# Mutating a nanobody against F102

The target was the bacterial protein F102.

Target sequence: MMRDMDLIRLIVLKVDQNDPNGPIEGYTKDEIKYNCMQAIEMGLLKGKVLKDSRRSTPVPANVLLEDLTPAGHDFIDGIQSESNWHKVKDYLLAGGKQITIETIKAAIRALFGAS

Starting nanobody, numbered sequentially rather than by an antibody scheme: QVQLVESGGGLVQAGGSLRLSCAVSGRTVSSLALGWFRQAPGKEREFVAGIYGPGGSTYVADSAKGRFTISRDNAKNSVYLQMDSLKPEDTALYYCAAAWVIAAEYMTRPEDYKYWGQGTQVTVSS

A model of the two together, with the target as the first chain:
């Protein structure tokens, strides 16, 4: 199962809105749990990953959430809207860049600026 | 950050009914996975019933099926356990538990929950 930055963005947004416990259209519960674990490992969310001791799987049994980290707030700043997110992705693709936390931050500065 | 306060316990005769309440503060009940556990003296905490997700899907332990019903009231930010046809073996300290989770599934273990109330005693006499 692979990290999905579109899904990670949606997960972080749902946590920011205090409404994480619902479906995300187009994604399975396993995809959501895996990417929530990824978001915690990336330092975007604070929480606890409970492994599934009954099966050998990269997908956690459950993910207990606590809060958004300062890095998580910074991550979604500027990409809360679908329009801005599409602009960021288009900018990165045009430049031949991978979509990562660091390239997203750079794209936000380039497109929306601190001017 | 989430606080849980149980109430409604007491002494009741076998065959009787009780309704337990759990007042939740800090987060909305619709955003949480919530469960009831019980613990008799000398035993470990045992899952009784849970309610999950925005749709309020419920899950009841086999020992309580047909007798206990879990529900929630979003306006009062509270969770309830309706206990009917009570038996002496239902005697225990009943705990409300909660977790803030992203995609809640079958959460029947105490480690699946982060927040716990102090409990309310239910005693069923024969």
């Amino acid at each position: 199962m692979m990290r999905d930055m579109d899904l990670i963005r949606l997960i972080v947004l749902k946590v920011d809105q205090n409404d994480p416990n619902g479906p995300i259209e187009g994604y399975t519960k396993d995809e959501i749990k895996y990417n929530c674990m990824q978001a915690i490992e990336m330092g975007l969310l604070k929480g606890k990953v409970l492994k599934d001791s009954r099966r050998s799987t990269p997908v956690p049994a459950n993910v207990l959430l606590e809060d958004l980290t300062p890095a998580g707030h910074d991550f979604i700043d500027g990409i809360q809207s679908e329009s801005n997110w599409h602009k960021v992705k288009d900018y990165l693709l045009a430049g031949g860049k991978q979509i990562t936390i660091e390239t997203i931050k750079a794209a936000i500065r380039a497109l929306f600026g601190a001017s | 950050q989430v606080q849980l306060v149980e109430s409604g316990g007491g002494l009741v005769q076998a065959g009787g009914s009780l309704r337990l309440s759990c007042a939740v503060s800090g987060r909305t009940v619709s955003s949480l996975a919530l469960g009831w556990f019980r613990q008799a003296p000398g035993k470990e905490r045992e899952f009784v019933a849970g309610i999950y997700g925005p749709g309020g899907s419920t899950y009841v332990a086999d020992s309580a099926k047909g007798r206990f019903t879990i529900s929630r009231d979003n306006a009062k930010n509270s969770v309830y356990l309706q206990m009917d046809s009570l038996k002496p073996e239902d005697t225990a300290l009943y705990y409300c538990a909660a977790a803030w989770v992203i995609a809640a599934e079958y959460m029947t273990r105490p480690e699946d929950y982060k927040y716990w109330g102090q409990g309310t005693q239910v005693t069923v006499s024969s």

All structures and changes in binding described here were computed, not measured.

1. Taken together, S31→G and A103→G appeared to disfavor predicted binding. In the binder's CDR3 loop, A103 had rested against target K29 and K33, which glycine only grazed. Position 31, in CDR1, made faint contact either way. Losing the alanine's methyl group, or making both loops more flexible, may have been the cost.

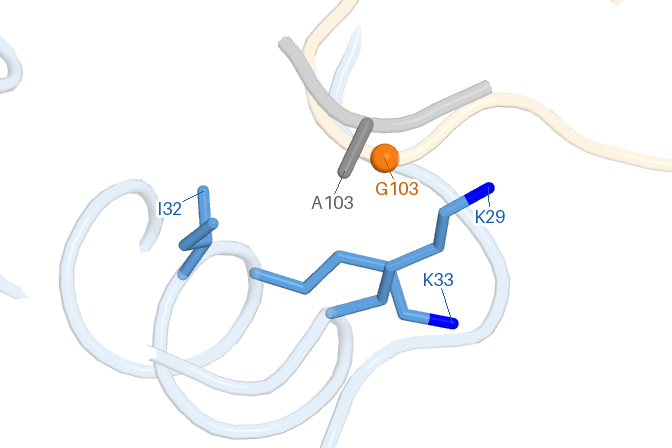
A103→G beside target K29, I32 and K33, with the old side chain in gray, the new in orange and target residues in blue. Dashes in these pictures mark polar contacts in a single prediction; the discussion ignores those that don't recur across predictions.

2. Once G53→K and I102→Y were made, the binder was predicted to grip the target far more loosely than the parent sequence. G53 in CDR2 had only brushed target N21, but I102 in CDR3 had nestled among target I11, P20, I32, C36 and L65. The variant could not be placed reliably. Tyrosine may have been too large for that hydrophobic pocket, though the added lysine could also have interfered.

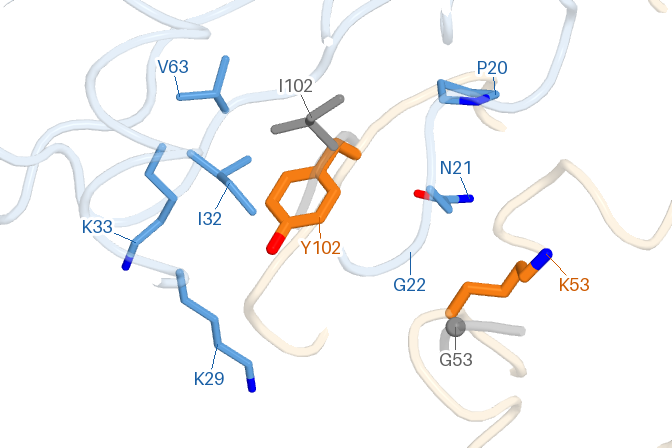
I102→Y and G53→K with target P20, N21, I32, K33 and V63.

3. The variant with S31→A and V101→I was modelled as binding far less tightly than the parent sequence. V101 in CDR3 had leaned on target L64, while S31 had skimmed target N18 and N21. No dependable bound structure emerged, and the old contacts did not explain why such modest mutations cost so much.

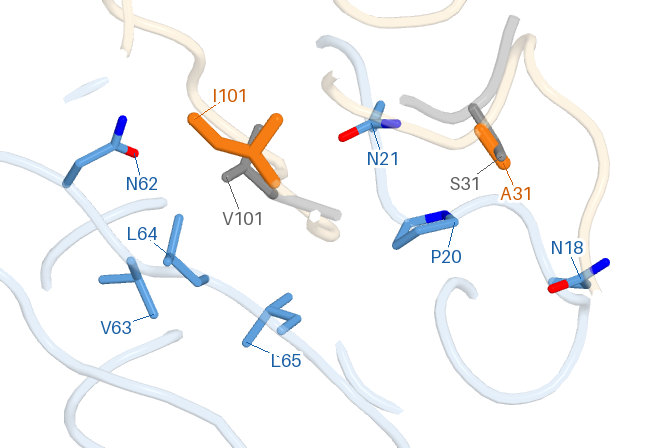
V101→I and S31→A with target N18, N21 and N62 through L65.

4. For the variant with P54→G and D112→S, the predicted strength of binding shrank sharply. P54 in CDR2 had sat against target N21 and G22, whereas D112 in CDR3 had hardly reached target L50 and L64. The new arrangement was uncertain, but trading proline for glycine plausibly removed both a contact surface and a restraint on the loop.

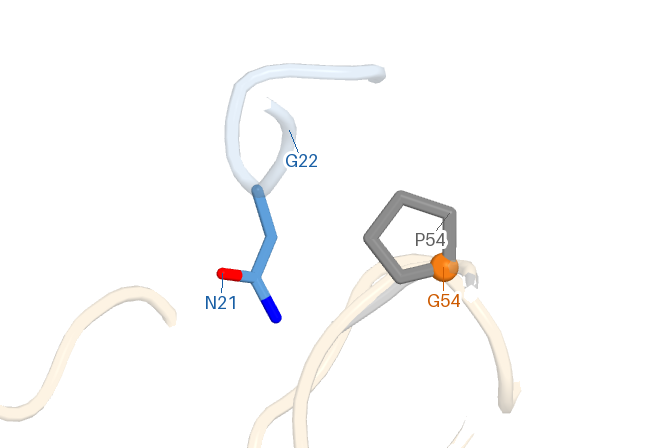
P54→G near target N21 and G22, with the variant laid onto the parent's pose.

5. The CDR1 pair S30→H and L32→K was classed as strongly lowering predicted affinity. The backbone of binder L32 had hydrogen-bonded to target N21, which S30 had touched lightly. With no trustworthy placement for the variant, one can only infer that the new side chains may have disturbed the loop presenting that backbone.

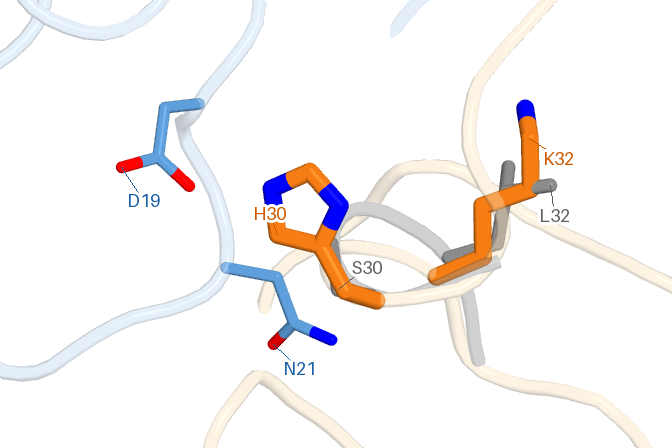
S30→H and L32→K near target D19 and N21, overlaid on the parent's pose.

6. Introducing A103→V and K114→L into CDR3 raised the binder's predicted affinity. V103 kept the contacts with target K29 and K33, reached I32, and made a backbone hydrogen bond to N62. Position 114 gave up its salt bridge with target E66 and settled against K48 and L64. The backbone of binder S31 also gained a hydrogen bond to target N21. Lysines have long hydrocarbon stems, so both patches could plausibly welcome nonpolar partners. Both mutations entered the parent sequence, their separate contributions unknown.

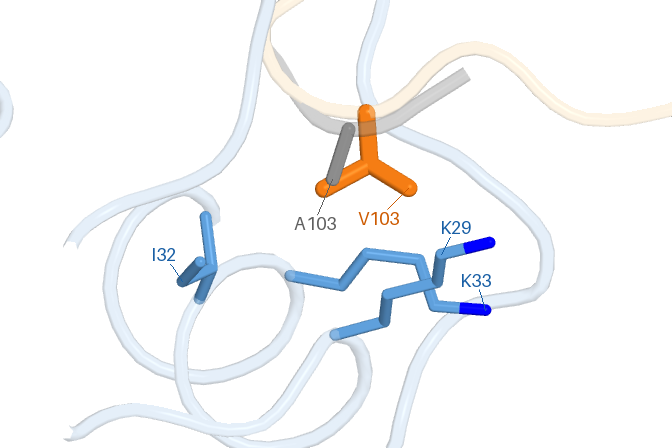
A103→V beside target K29, I32 and K33.

7. As a pair, D112→S and L114→I appeared neutral for predicted binding, and neither was kept. Serine grazed target L50 and L64 as aspartate had, while I114 retained target L64 and exchanged K48 for E66. Binder R27 lost its hydrogen bond to target N18, perhaps offset by new ones from the backbones of binder S30 and E105. The tolerance of D112→S here pointed toward P54→G as the trouble in variant 4, although the backgrounds differed.

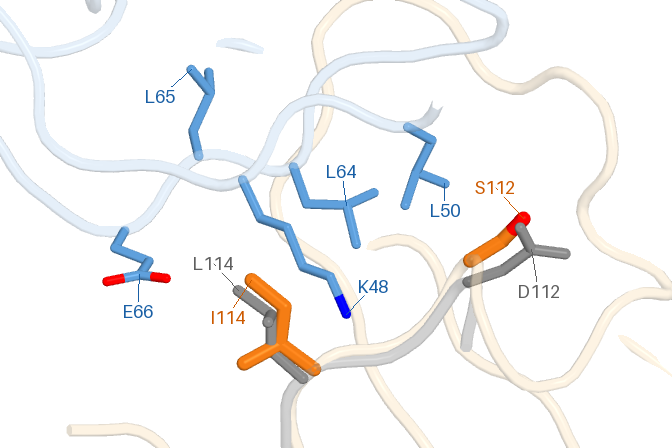
L114→I and D112→S with target K48, L50, L64 and E66.

8. With S31→G and D112→E in place, the binder was expected to hold the target more loosely than the parent sequence did. Position 31 lost its backbone hydrogen bond to target N21, and the longer acid at 112 made only glancing contacts with target L50, N62 and L64. Glycine can form the same backbone bond, so its flexibility may have let the loop drift.

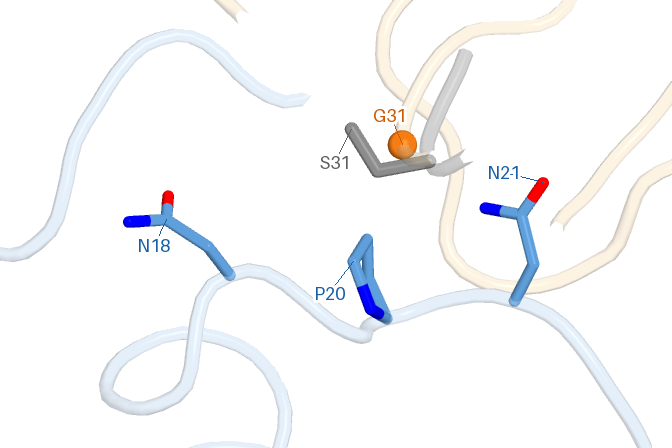
S31→G beside target N18, P20 and N21.

9. The variant carrying W100→T and V101→Q was computed to bind far less tightly than the parent sequence. W100 in CDR3 had covered a patch including target V15, N18 and L65, and paired its backbone with that of L65. Threonine still hydrogen-bonded to that backbone but lacked the broad ring. Q101 left target L64 for faint contacts with K14, G22 and P23, and binder I102 lost target I11 and P20, suggesting that the loop had shifted.

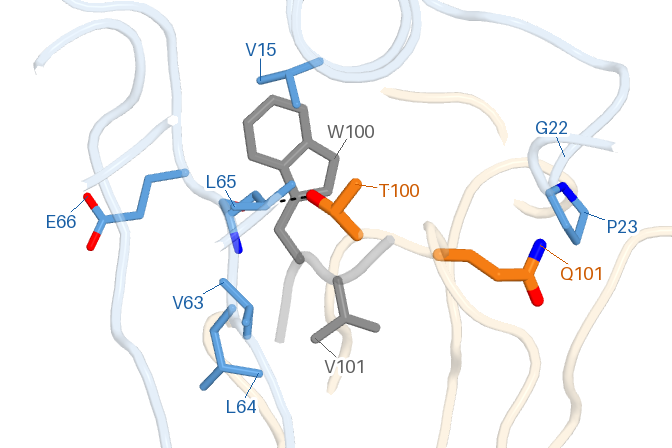
W100→T and V101→Q with target V15, G22, P23, L64 and L65.

10. For the V103→G and A104→G variant, modelled binding strength fell steeply. Position 103 lost its packing against target K29, I32 and K33 and its hydrogen bond to N62, while binder I102 slipped off target I11. Position 104 contributed little contact before or after. This echoed variant 1, although two adjacent glycines may also have slackened CDR3.

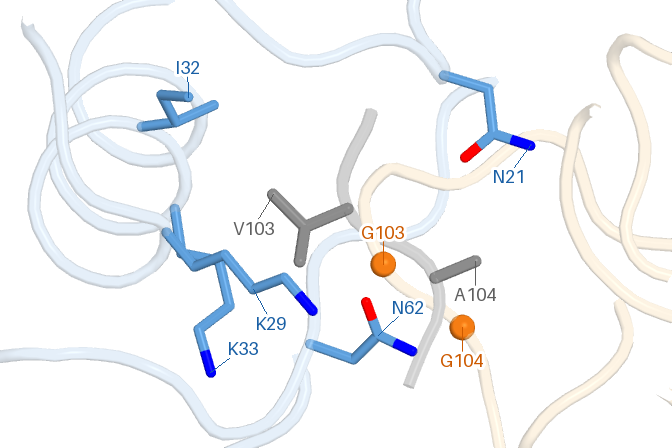
V103→G and A104→G with target N21, K29, I32, K33 and N62.

11. The combination of D112→V and L114→F was predicted to be strongly affinity-lowering. Yet V112 now pressed against target L50 and L64, F114 added target G47, L65 and E66 to leucine's contacts, and binder R27 gained a salt bridge with target D67. Binder S31 did lose its hydrogen bond to target N21, but the contacts did not readily explain so large a drop.

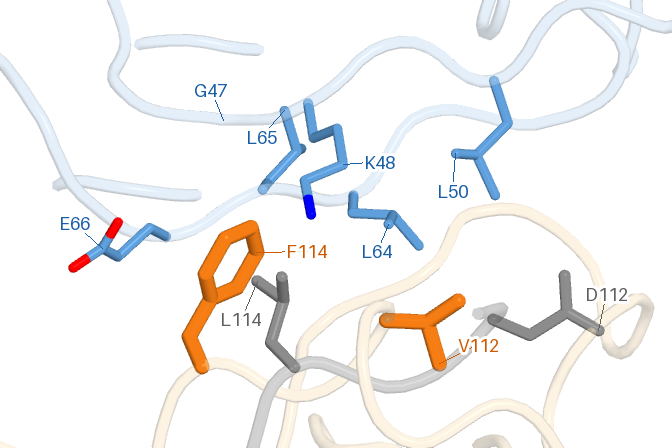
L114→F and D112→V with target G47, K48, L50 and L64 through E66.

12. Introducing R27→K and Y115→E lowered the computed affinity. R27 in CDR1 had hydrogen-bonded to target N18 and the backbone of E66, whereas lysine merely brushed E66. Since the charge was preserved, arginine's branched array of hydrogen-bond donors may have mattered. In CDR3, E115 also lost tyrosine's light contact with target L65 and E66.

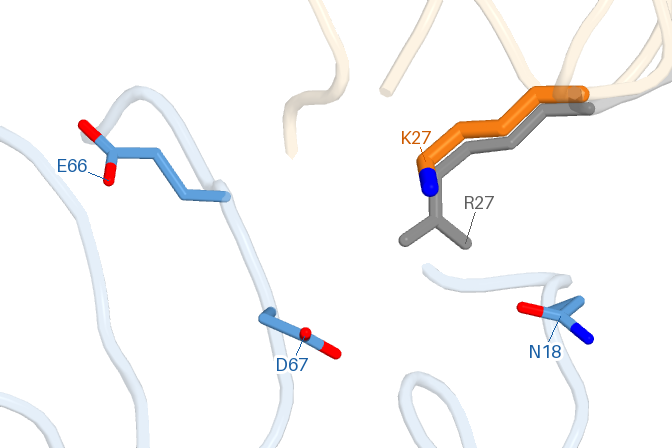
R27→K beside target N18, E66 and D67.

13. Together, Y113→F and Y115→F appeared to work against predicted binding. Both CDR3 rings remained marginal contacts, 113 near target L64 and 115 near L65, though no longer E66. Binder R27 and L114 even gained contacts with target D67 and E66, respectively. The interface offered no clear explanation, but the missing hydroxyls might have supported the nanobody's own structure.

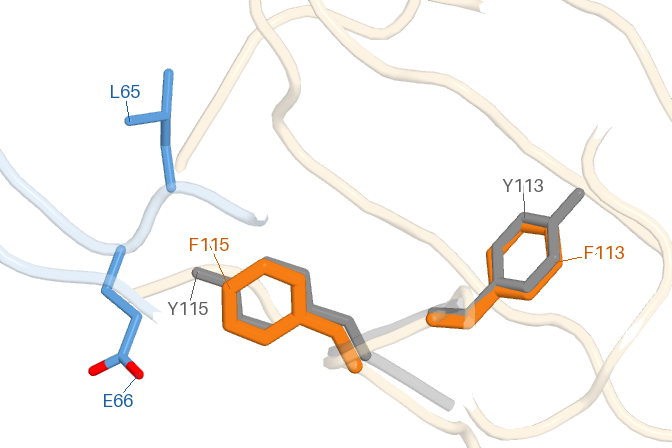
Y115→F and Y113→F with target L65 and E66.

14. Once S57→T and V101→P were made, the binder was predicted to grip more tightly than the parent sequence. Position 57 in CDR2 had no lasting target contact before or after. Where valine had packed against target L64, proline only skimmed N62, V63 and L64. Its neighbor I102, however, gained packing against target K33 and V63 and a backbone-to-backbone hydrogen bond with V63. Proline may have held CDR3 in a shape suited to that strand, though it was not tested alone. Both mutations were carried forward.

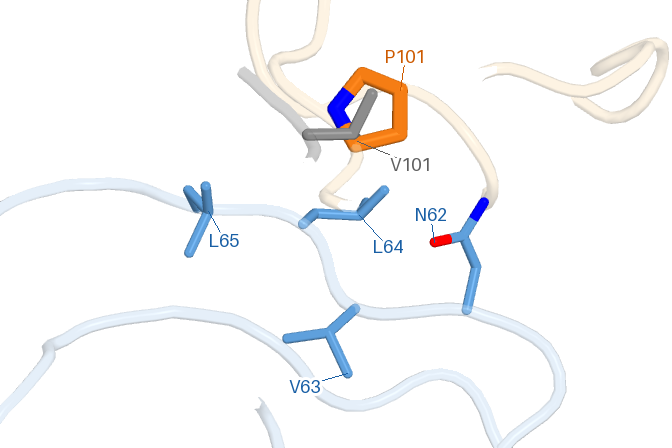
V101→P beside target N62, V63, L64 and L65.

15. The variant with R27→G and P101→S was expected to bind far less tightly than the parent sequence, and it yielded no reliable complex. Glycine removed the side chain that had bridged target N18 and E66, while serine gave up proline's rigidity beside target N62 through L64. Either loss could have contributed.

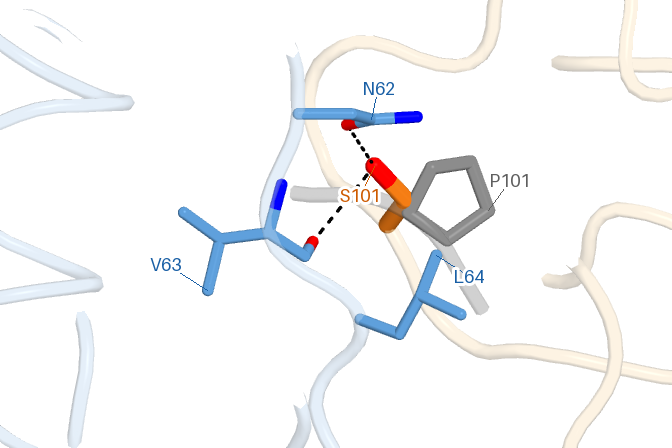
P101→S beside target N62, V63 and L64.

The best design was variant 14, which carried S57→T, V101→P, A103→V and K114→L. It had a confidently modelled interface and was predicted to bind far better than the starting nanobody.

Final sequence: QVQLVESGGGLVQAGGSLRLSCAVSGRTVSSLALGWFRQAPGKEREFVAGIYGPGGTTYVADSAKGRFTISRDNAKNSVYLQMDSLKPEDTALYYCAAAWPIVAEYMTRPEDYLYWGQGTQVTVSS

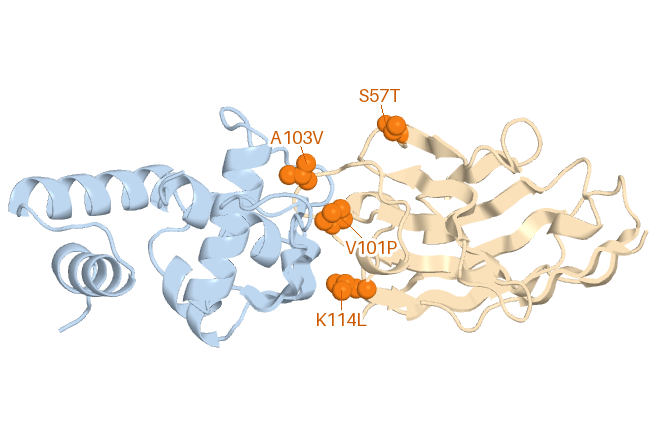
The final complex, with the target in pale blue, the binder in pale orange and side chains that differ from the start as orange spheres.

Against F102, the predictions favored a CDR3 that combined hydrophobic packing with backbone hydrogen bonds to the target strand from N62 to L65. That meant a broad aromatic ring at binder position 100, isoleucine at 102 between the target's helix and strand, and valine at 103 against target K29 and K33. Proline at 101 seemed to help shape this stretch, and a medium aliphatic residue, leucine or isoleucine, suited 114. Around that core, binder R27 supplied hydrogen bonds and E105 formed a salt bridge with target K33.

Because mutations came in pairs, the cautions are tentative. The predictions disfavored variants with glycine in the contacting loops, a smaller residue at 100, aromatic bulk at 102 or 114, or replacements for binder R27, L32, P54 and the tyrosines at 113 and 115. Extra contacts alone did not ensure better predicted binding.